Interviewer: How does a binder grip a site where greasy side chains lie among exposed backbone groups and charges of both signs? That is the problem posed by this nitroreductase from Coprococcus.

The target: MEFNKTIAARQSVRKFTEAQITDEQLKAILEAANAAPACMGQYDHLHLTVIQKPEILVQINAAFQKAVGDPNVQVTYGAPTVIYVSCKNEDEEIIKGCNAGVVMENMLLEAADLGLGAVYLFGVSQVLFANEEITKLLQIPEGFRTVSAIAVGTSADALQERTLGTDKISTTTL

The starting minibinder, 67 residues long: MHYLVRELEELLERVKGAKNSELWEKWQEVEELAEQVERRRGEMTEEELIRAQQLINYIKWLIWDRN

In silico complex, binder last:
């Protein structure tokens, strides 16, 4: 896919079919994550947890439902794959945010390039990062905490090509 | 209590500018809970503390992921 079409296709998808992504698609997404610029020389400050087992996704949603007091919330939107990004606790919060951000955007763009739907999940990590049962379930290494996650799969709705522009972010050219 | 009041004050600033109707519904639940606690003129019950934390979590999720 031409890169500008990938940029235009990247959008938050919150309704997925049951179809699992292929091993080749997962590998491409993980390669994109490992190529992110914020991790040069310090990739050992990041950890990825790939979740493709439905029973684990059910447990994540159940913990989130309890934490928000609503049994109908599906924080993963029915996506068949979720990938958590975790950072070392000792890193400053702004560094965790920057590193997780560039890793997340590479994965989101790669998913769009593959014709997949994806969405950035921030609240699931921020609500559950201190939950010990979830931390053990995700096999988060000691000294790390979750920062964000990507939900990825086949979009239930057709993806719309977005019109790109330069007006959303105030810009000064020198 | 100080912790809960501070978090709710910070969230209020984020909600004031929001156009998300689901956010406003959850904020109204916060106001109703505050009125119940005021009517009893006492400390929050354990059940009320749990509900307050659930509402904070819900509002944060809506701001971050659904707004």
């Amino acid at each position: 896919m031409e890169f500008n079409k990938t940029i235009a296709a990247r959008q938050s998808v919150r309704k997925f079919t049951e179809a699992q992504i292929t091993d080749e698609q997962l590998k491409a997404i993980l390669e994109a994550a490992n190529a992110a610029p914020a991790c040069m020389g310090q990739y050992d400050h990041l950890h990825l947890t790939v979740i493709q087992k439905p029973e684990i996704l059910v447990q994540i949603n159940a913990a989130f439902q309890k934490a928000v007091g609503d049994p109908n919330v599906q924080v993963t939107y029915g996506a068949p794959t979720v990938i958590y990004v975790s950072c070392k606790n000792e890193d400053e919060e702004i560094i965790k945010g920057c590193n997780a951000g560039v890793v997340m955007e590479n994965m989101l763009l790669e998913a769009a390039d593959l014709g997949l739907g994806a969405v950035y999940l921030f609240g699931v990590s921020q609500v559950l990062f201190a939950n010990e049962e979830i931390t053990k379930l995700l096999q988060i290494p000691e000294g790390f905490r979750t920062v964000s996650a990507i939900a990825v799969g086949t979009s239930a709705d057709a993806l719309q090509e977005r019109t790109l522009g330069t007006d959303k972010i105030s810009t000064t050219t020198l | 209590m100080h912790y809960l009041v501070r978090e709710l004050e910070e969230l209020l600033e984020r909600v004031k500018g929001a156009k998300n109707s689901e956010l406003w519904e959850k904020w109204q639940e916060v106001e109703e809970l505050a009125e119940q606690v005021e009517r009893r003129r006492g400390e929050m019950t354990e059940e009320e503390l749990i509900r307050a934390q659930q509402l904070i979590n819900y509002i944060k999720w809506l701001i971050w992921d659904r707004n």

Designer: The structures here are modeled, so every effect on binding is a prediction, not a measurement. The binder's third helix presents Gln54, Asn57, Tyr58, Trp61, Trp64 and Asp65 to the target, with Arg66 following in a short tail. Each design is compared with its parent, the best design so far.

Interviewer: What happens with p.Tyr58Val and p.Trp64Gln?

Designer: Predicted affinity falls sharply. In the parent, Tyr58 lies against target Val68 and Val73 and hydrogen-bonds to Asp70, while Trp64 covers target Phe122, Gly123 and Gln126. The variant cannot be placed reliably, so lost aromatic packing is only a likely explanation.

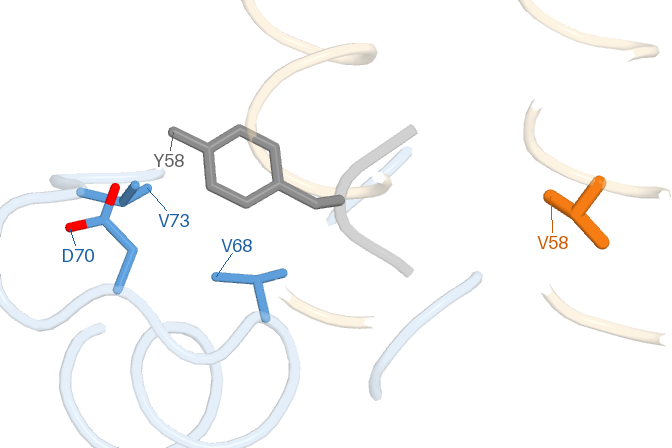
Binder p.Tyr58Val laid onto the parent's pose, with the old side chain gray, the new one orange, and target Val68, Asp70 and Val73 blue. Each close-up shows one of several predicted models, with close polar atoms joined by dashes; a bond that most other predictions lack is treated as absent in the text.

Interviewer: And p.Asn57Trp with p.Trp61Leu?

Designer: Computed binding goes far down. Trp57 reaches target Gln126 but gives up asparagine's hydrogen bond to the Ala67 backbone. Trp61 spans target Phe64, Val73 and Val75, whereas the smaller leucine reaches only Phe64. Either loss could matter.

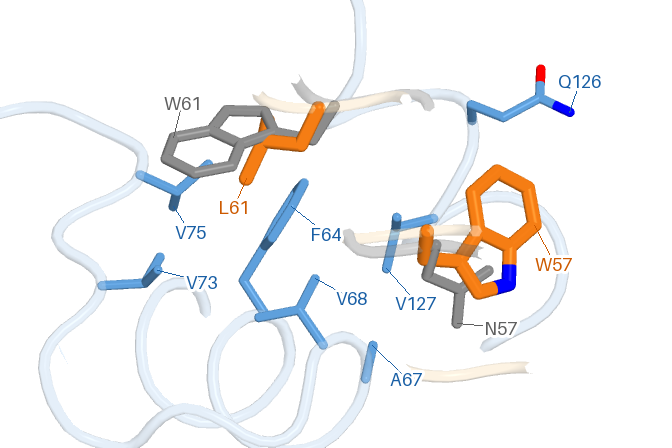
Binder p.Asn57Trp and p.Trp61Leu with target Phe64, Ala67, Val73, Val75 and Gln126.

Interviewer: What about p.Gln54Leu and p.Tyr58Phe?

Designer: The pair is predicted to be very harmful. Leu54 cannot make glutamine's hydrogen bond to the backbone of target Lys66. Phe58 keeps the ring's packing but lacks the hydroxyl that bonds to target Asp70. This suggests that shape alone is insufficient here.

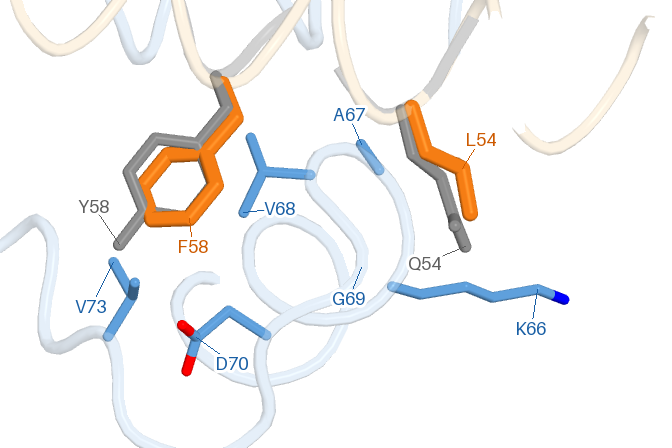
Binder p.Gln54Leu and p.Tyr58Phe with target Lys66, Val68, Asp70 and Val73.

Interviewer: How do p.Glu32Arg and p.Asn57Leu fare?

Designer: Predicted affinity rises, and this becomes the parent. Leu57 rests against target Ala67 and Val127 without the backbone hydrogen bond, while Arg32, on the second helix, has no lasting target contact. Elsewhere, binder Asp65 trades its bonds to target Phe122 and Gly123 for a salt bridge with Arg14 and a hydrogen bond to Tyr77, and binder Asn67 bonds to target Ser12. Neither mutation can be credited alone.

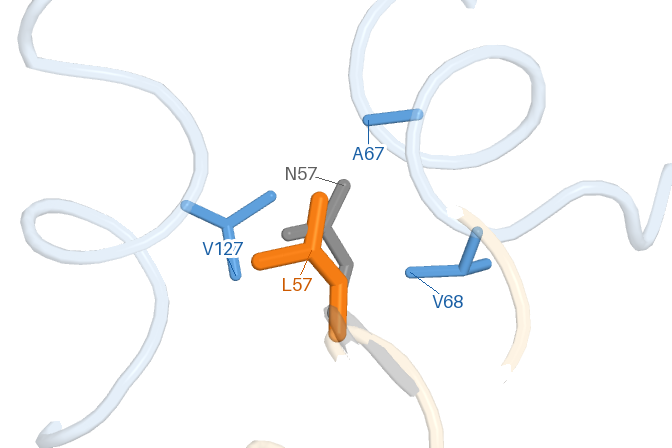
Binder p.Asn57Leu with target Ala67, Val68 and Val127.

Interviewer: What of p.Arg14Gln, on the binder's own first helix, with p.Leu57Asn?

Designer: That design scores below the parent. Asn57 regains the bond to target Ala67, but Asp65 loses its salt bridge to target Arg14, which may explain the drop. Binder position 14 has no stable target contact either way.

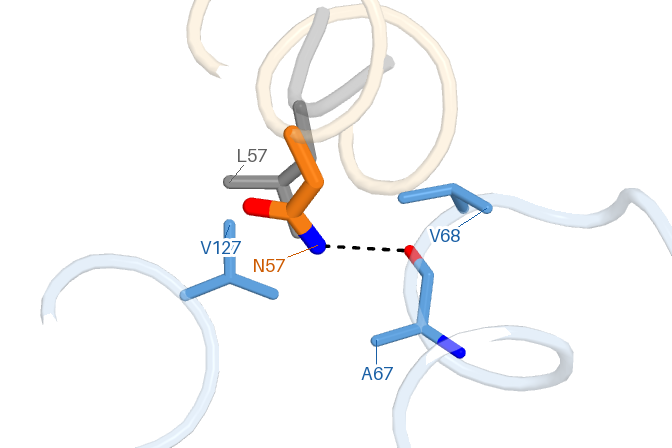
Binder p.Leu57Asn with target Ala67, Val68 and Val127.

Interviewer: And p.Gln54Phe with p.Asp65Glu?

Designer: They are predicted to diminish binding greatly. No dependable pose emerges, so the new contacts are unknown. Phenylalanine cannot supply the bond to target Lys66, and the longer glutamate may misplace the charge that meets target Arg14 and Tyr77.

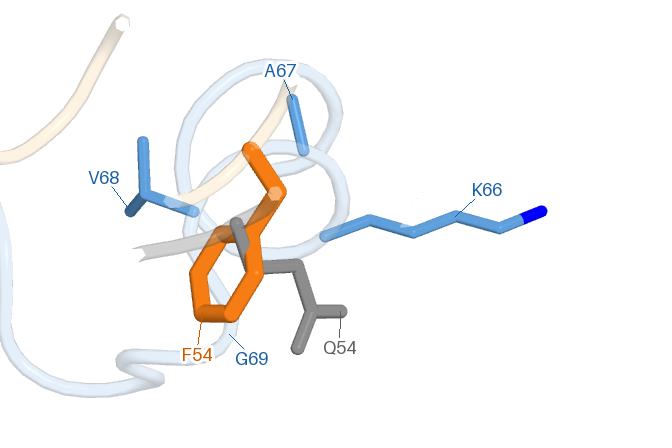
Binder p.Gln54Phe with target Lys66, Ala67, Val68 and Gly69.

Interviewer: What do p.Arg51Leu and p.Tyr58Leu do?

Designer: Computed binding goes down. Arg51, on the third helix, only grazes target Val68 and Gly69, and leucine loses even that. Leu58 keeps target Val68 but gives up Val73 and the Asp70 hydrogen bond, which looks like the larger loss.

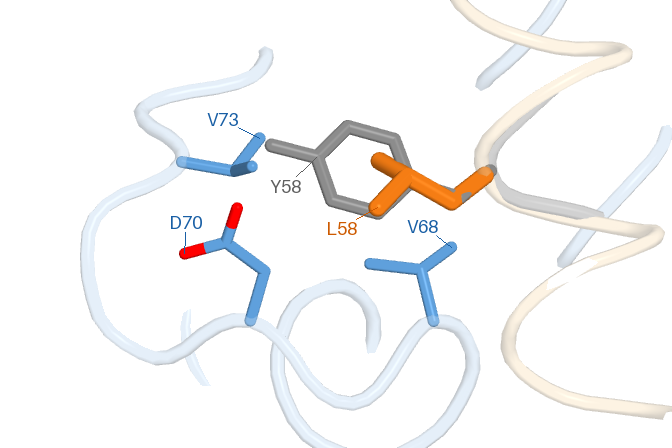
Binder p.Tyr58Leu with target Val68, Asp70 and Val73.

Interviewer: How about p.Arg51Val and p.Asn67Thr?

Designer: Predicted affinity falls steeply. In the parent, the terminal Asn67 hydrogen-bonds to target Ser12, Arg14 and the Tyr120 backbone, whereas threonine merely brushes the first two. Val51 has no regular partner, and Tyr58 and Trp64 each lose some packing. Asparagine's amide plausibly helps pin the tail.

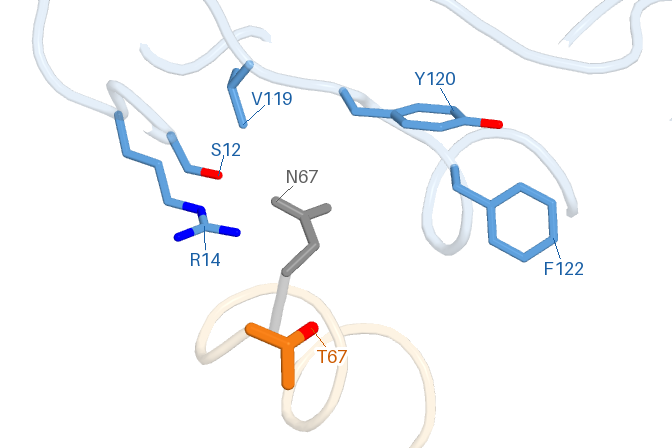
Binder p.Asn67Thr with target Ser12, Arg14 and Tyr120.

Interviewer: What happens with p.Trp61Leu and p.Trp64Ser?

Designer: Together they are predicted to be harmful. Of the surfaces the two tryptophans cover, Leu61 retains only target Gly123 and Ser64 only Phe122. Binder Lys60 now reaches target Gln126, apparently too little to replace two broad rings.

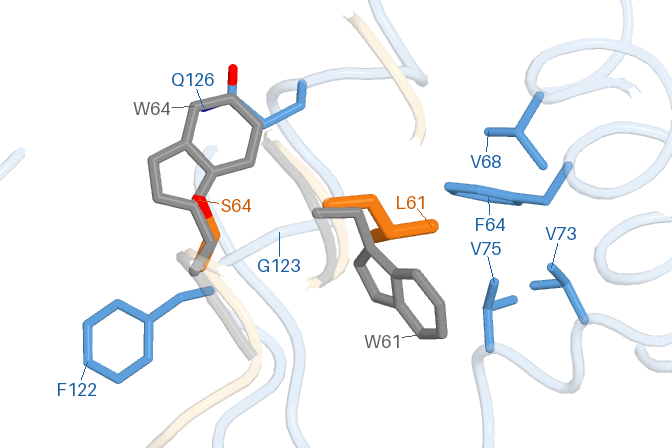
Binder p.Trp61Leu and p.Trp64Ser with target Phe64, Val73, Val75, Phe122, Gly123 and Gln126.

Interviewer: And p.Leu57Glu with p.Asn67Leu?

Designer: This scores below the parent. Glu57 loses target Ala67 and puts a charge beside the nonpolar Val127, which is probably costly. Leu67 leans on target Tyr120 and bonds to Ser12 and Arg14 through its backbone, but its side chain cannot hydrogen-bond.

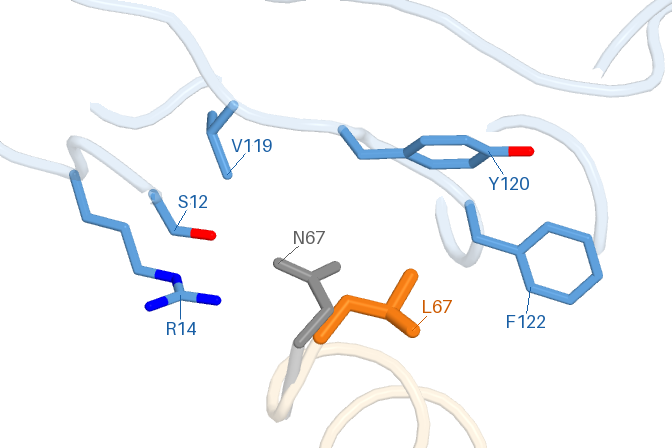
Binder p.Asn67Leu with target Ser12, Arg14 and Tyr120.

Interviewer: How do p.Tyr58Glu and p.Asp65Asn fare?

Designer: Computed binding goes down sharply. Glu58 replaces a hydrogen bond to target Asp70 with a nearby like charge, and loses Val73. Neutral Asn65 keeps its backbone bond to target Arg14 but loses the salt bridge and the Tyr77 bond. The pair seems to add a repulsion while removing an attraction.

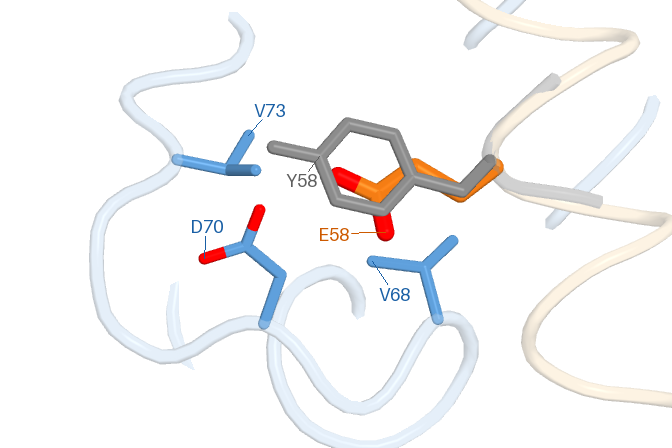
Binder p.Tyr58Glu with target Val68, Asp70 and Val73.

Interviewer: What about combining p.Leu57Asn and p.Tyr58Leu?

Designer: The combination is predicted to be harmless, roughly level with the parent, which stays. Leu58 again holds only target Val68, while Asn57 bonds to the target Ala67 backbone and touches Val68 and Val127. The gain may offset the loss. Each mutation also appears in a design that scores lower, so context seems to matter.

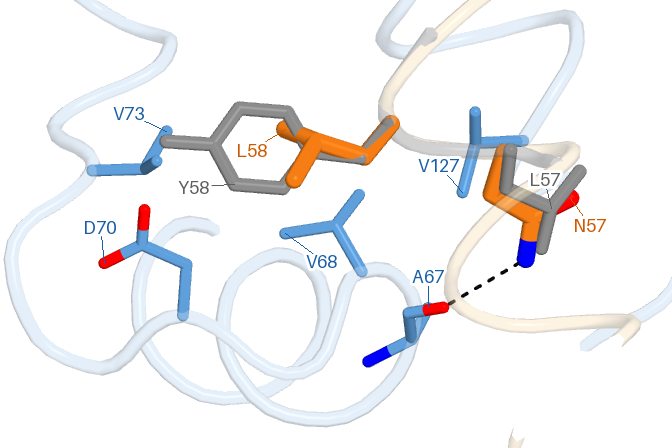
Binder p.Leu57Asn and p.Tyr58Leu with target Ala67, Val68, Asp70, Val73 and Val127.

Interviewer: And p.Glu7Arg with p.Leu57Asn?

Designer: They are predicted to boost binding, and both are carried forward. Arg7, on the first helix, makes no persistent target contact. Asn57 restores the bond to target Ala67, against which Gln54 now also packs. Binder Asp65 returns to target Phe122, giving up the Arg14 salt bridge and the Tyr77 bond. That bridge therefore looks dispensable, and its loss is a weak explanation for the drop with p.Arg14Gln and p.Leu57Asn.

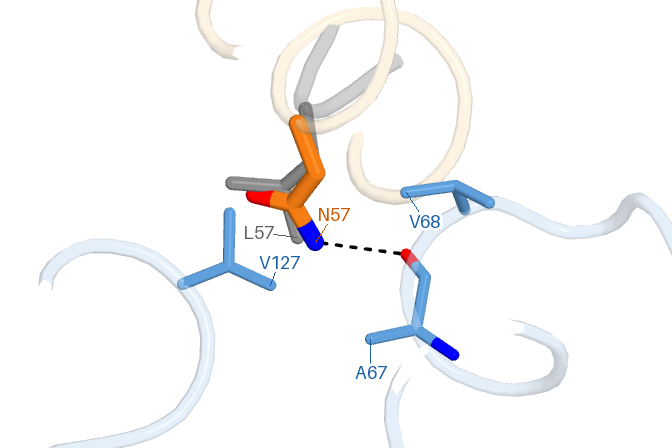
Binder p.Leu57Asn beside target Ala67, Val68 and Val127.

Interviewer: What do p.Trp27Tyr and p.Ile50Glu do?

Designer: Predicted affinity rises, making this the new parent. Neither position 27, on the second helix, nor 50, on the third, consistently touches the target before or after. The contacts do not explain this gain.

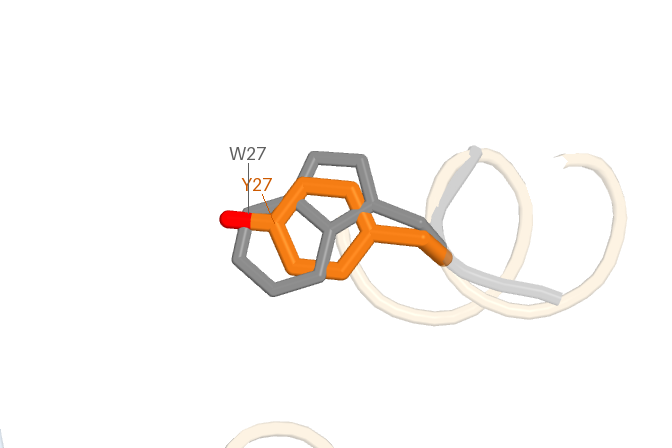
Binder p.Trp27Tyr, with no target residue near enough to draw.

Interviewer: How about p.Gln53Val and p.Gln54Ile?

Designer: That design scores far below the parent. On the third helix, Val53 loses a faint touch on target Ala67. Ile54 keeps only target Val68, losing Ala67, Gly69 and the Lys66 backbone bond. Both new residues are also beta-branched, which may destabilize the helix.

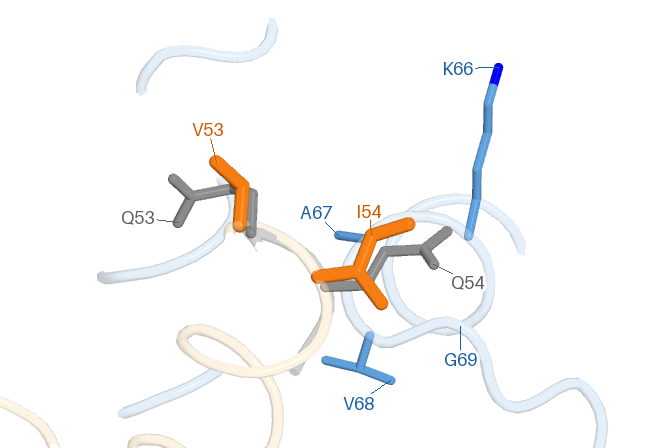
Binder p.Gln54Ile and p.Gln53Val with target Lys66, Ala67, Val68 and Gly69.

Interviewer: And p.Trp61Ser with p.Arg66His?

Designer: Computed binding goes down by a wide margin. Ser61 keeps target Phe64 but loses Val73, Val75 and Gly123, and binder Tyr58 also slips off Val73. Position 66 only skims target Arg14 with either side chain, so the missing tryptophan is the likelier cause.

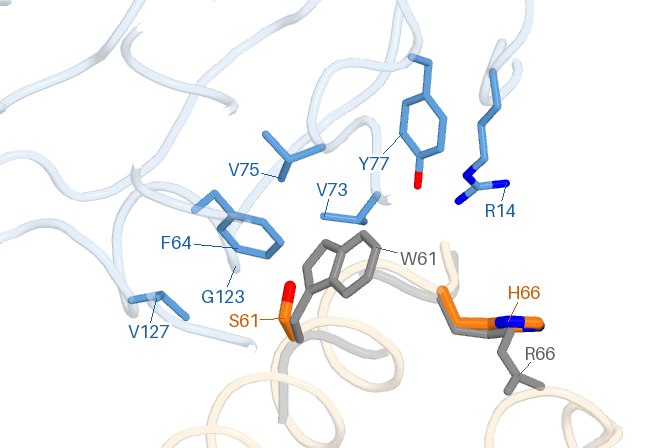
Binder p.Trp61Ser and p.Arg66His with target Arg14, Phe64, Val73, Val75 and Gly123.

Interviewer: Which design is best overall?

Designer: The one carrying p.Glu7Arg, p.Trp27Tyr, p.Glu32Arg and p.Ile50Glu, with position 57 back to asparagine. It scores far above the start, and its interface is modeled with confidence. None of the four new side chains steadily contacts the target, so the reason for the gain remains open.

Its sequence: MHYLVRRLEELLERVKGAKNSELWEKYQEVERLAEQVERRRGEMTEEELERAQQLINYIKWLIWDRN

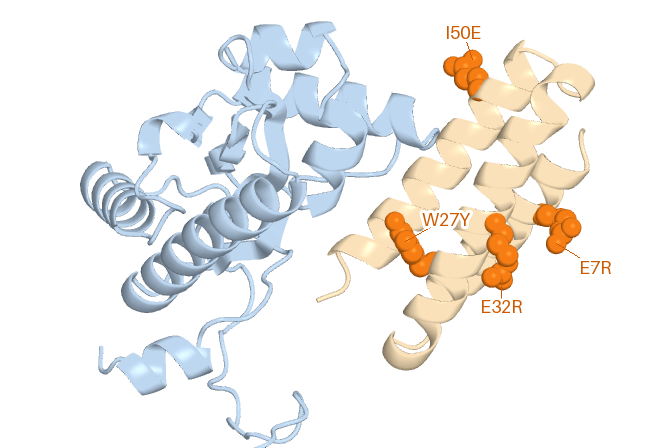
The whole final complex, with the target pale blue, the binder pale orange, and side chains that differ from the start as orange spheres.

Interviewer: So what does this target want from a binder?

Designer: The predictions favor an aromatic center flanked by hydrogen bonds, though paired mutations leave each residue's share uncertain. At the center, Trp61 covers target Phe64, Val73 and Val75, and Trp64 covers target Phe122, Gly123 and Gln126. Tyr58 offers a ring to target Val68 and Val73 and a hydroxyl to Asp70.

On the flanks, they favor Gln54 for the target's Lys66 backbone, Asp65 for its Arg14 and the Phe122 and Gly123 backbone, and Asn67 for its Ser12 and Arg14. Binder position 57 accepts asparagine or leucine, and positions away from the interface are worth varying. They disfavor shrinking the interface tryptophans, making position 54 hydrophobic, placing an acid at 57 or 58, and replacing Asp65 or Asn67, even with another polar residue.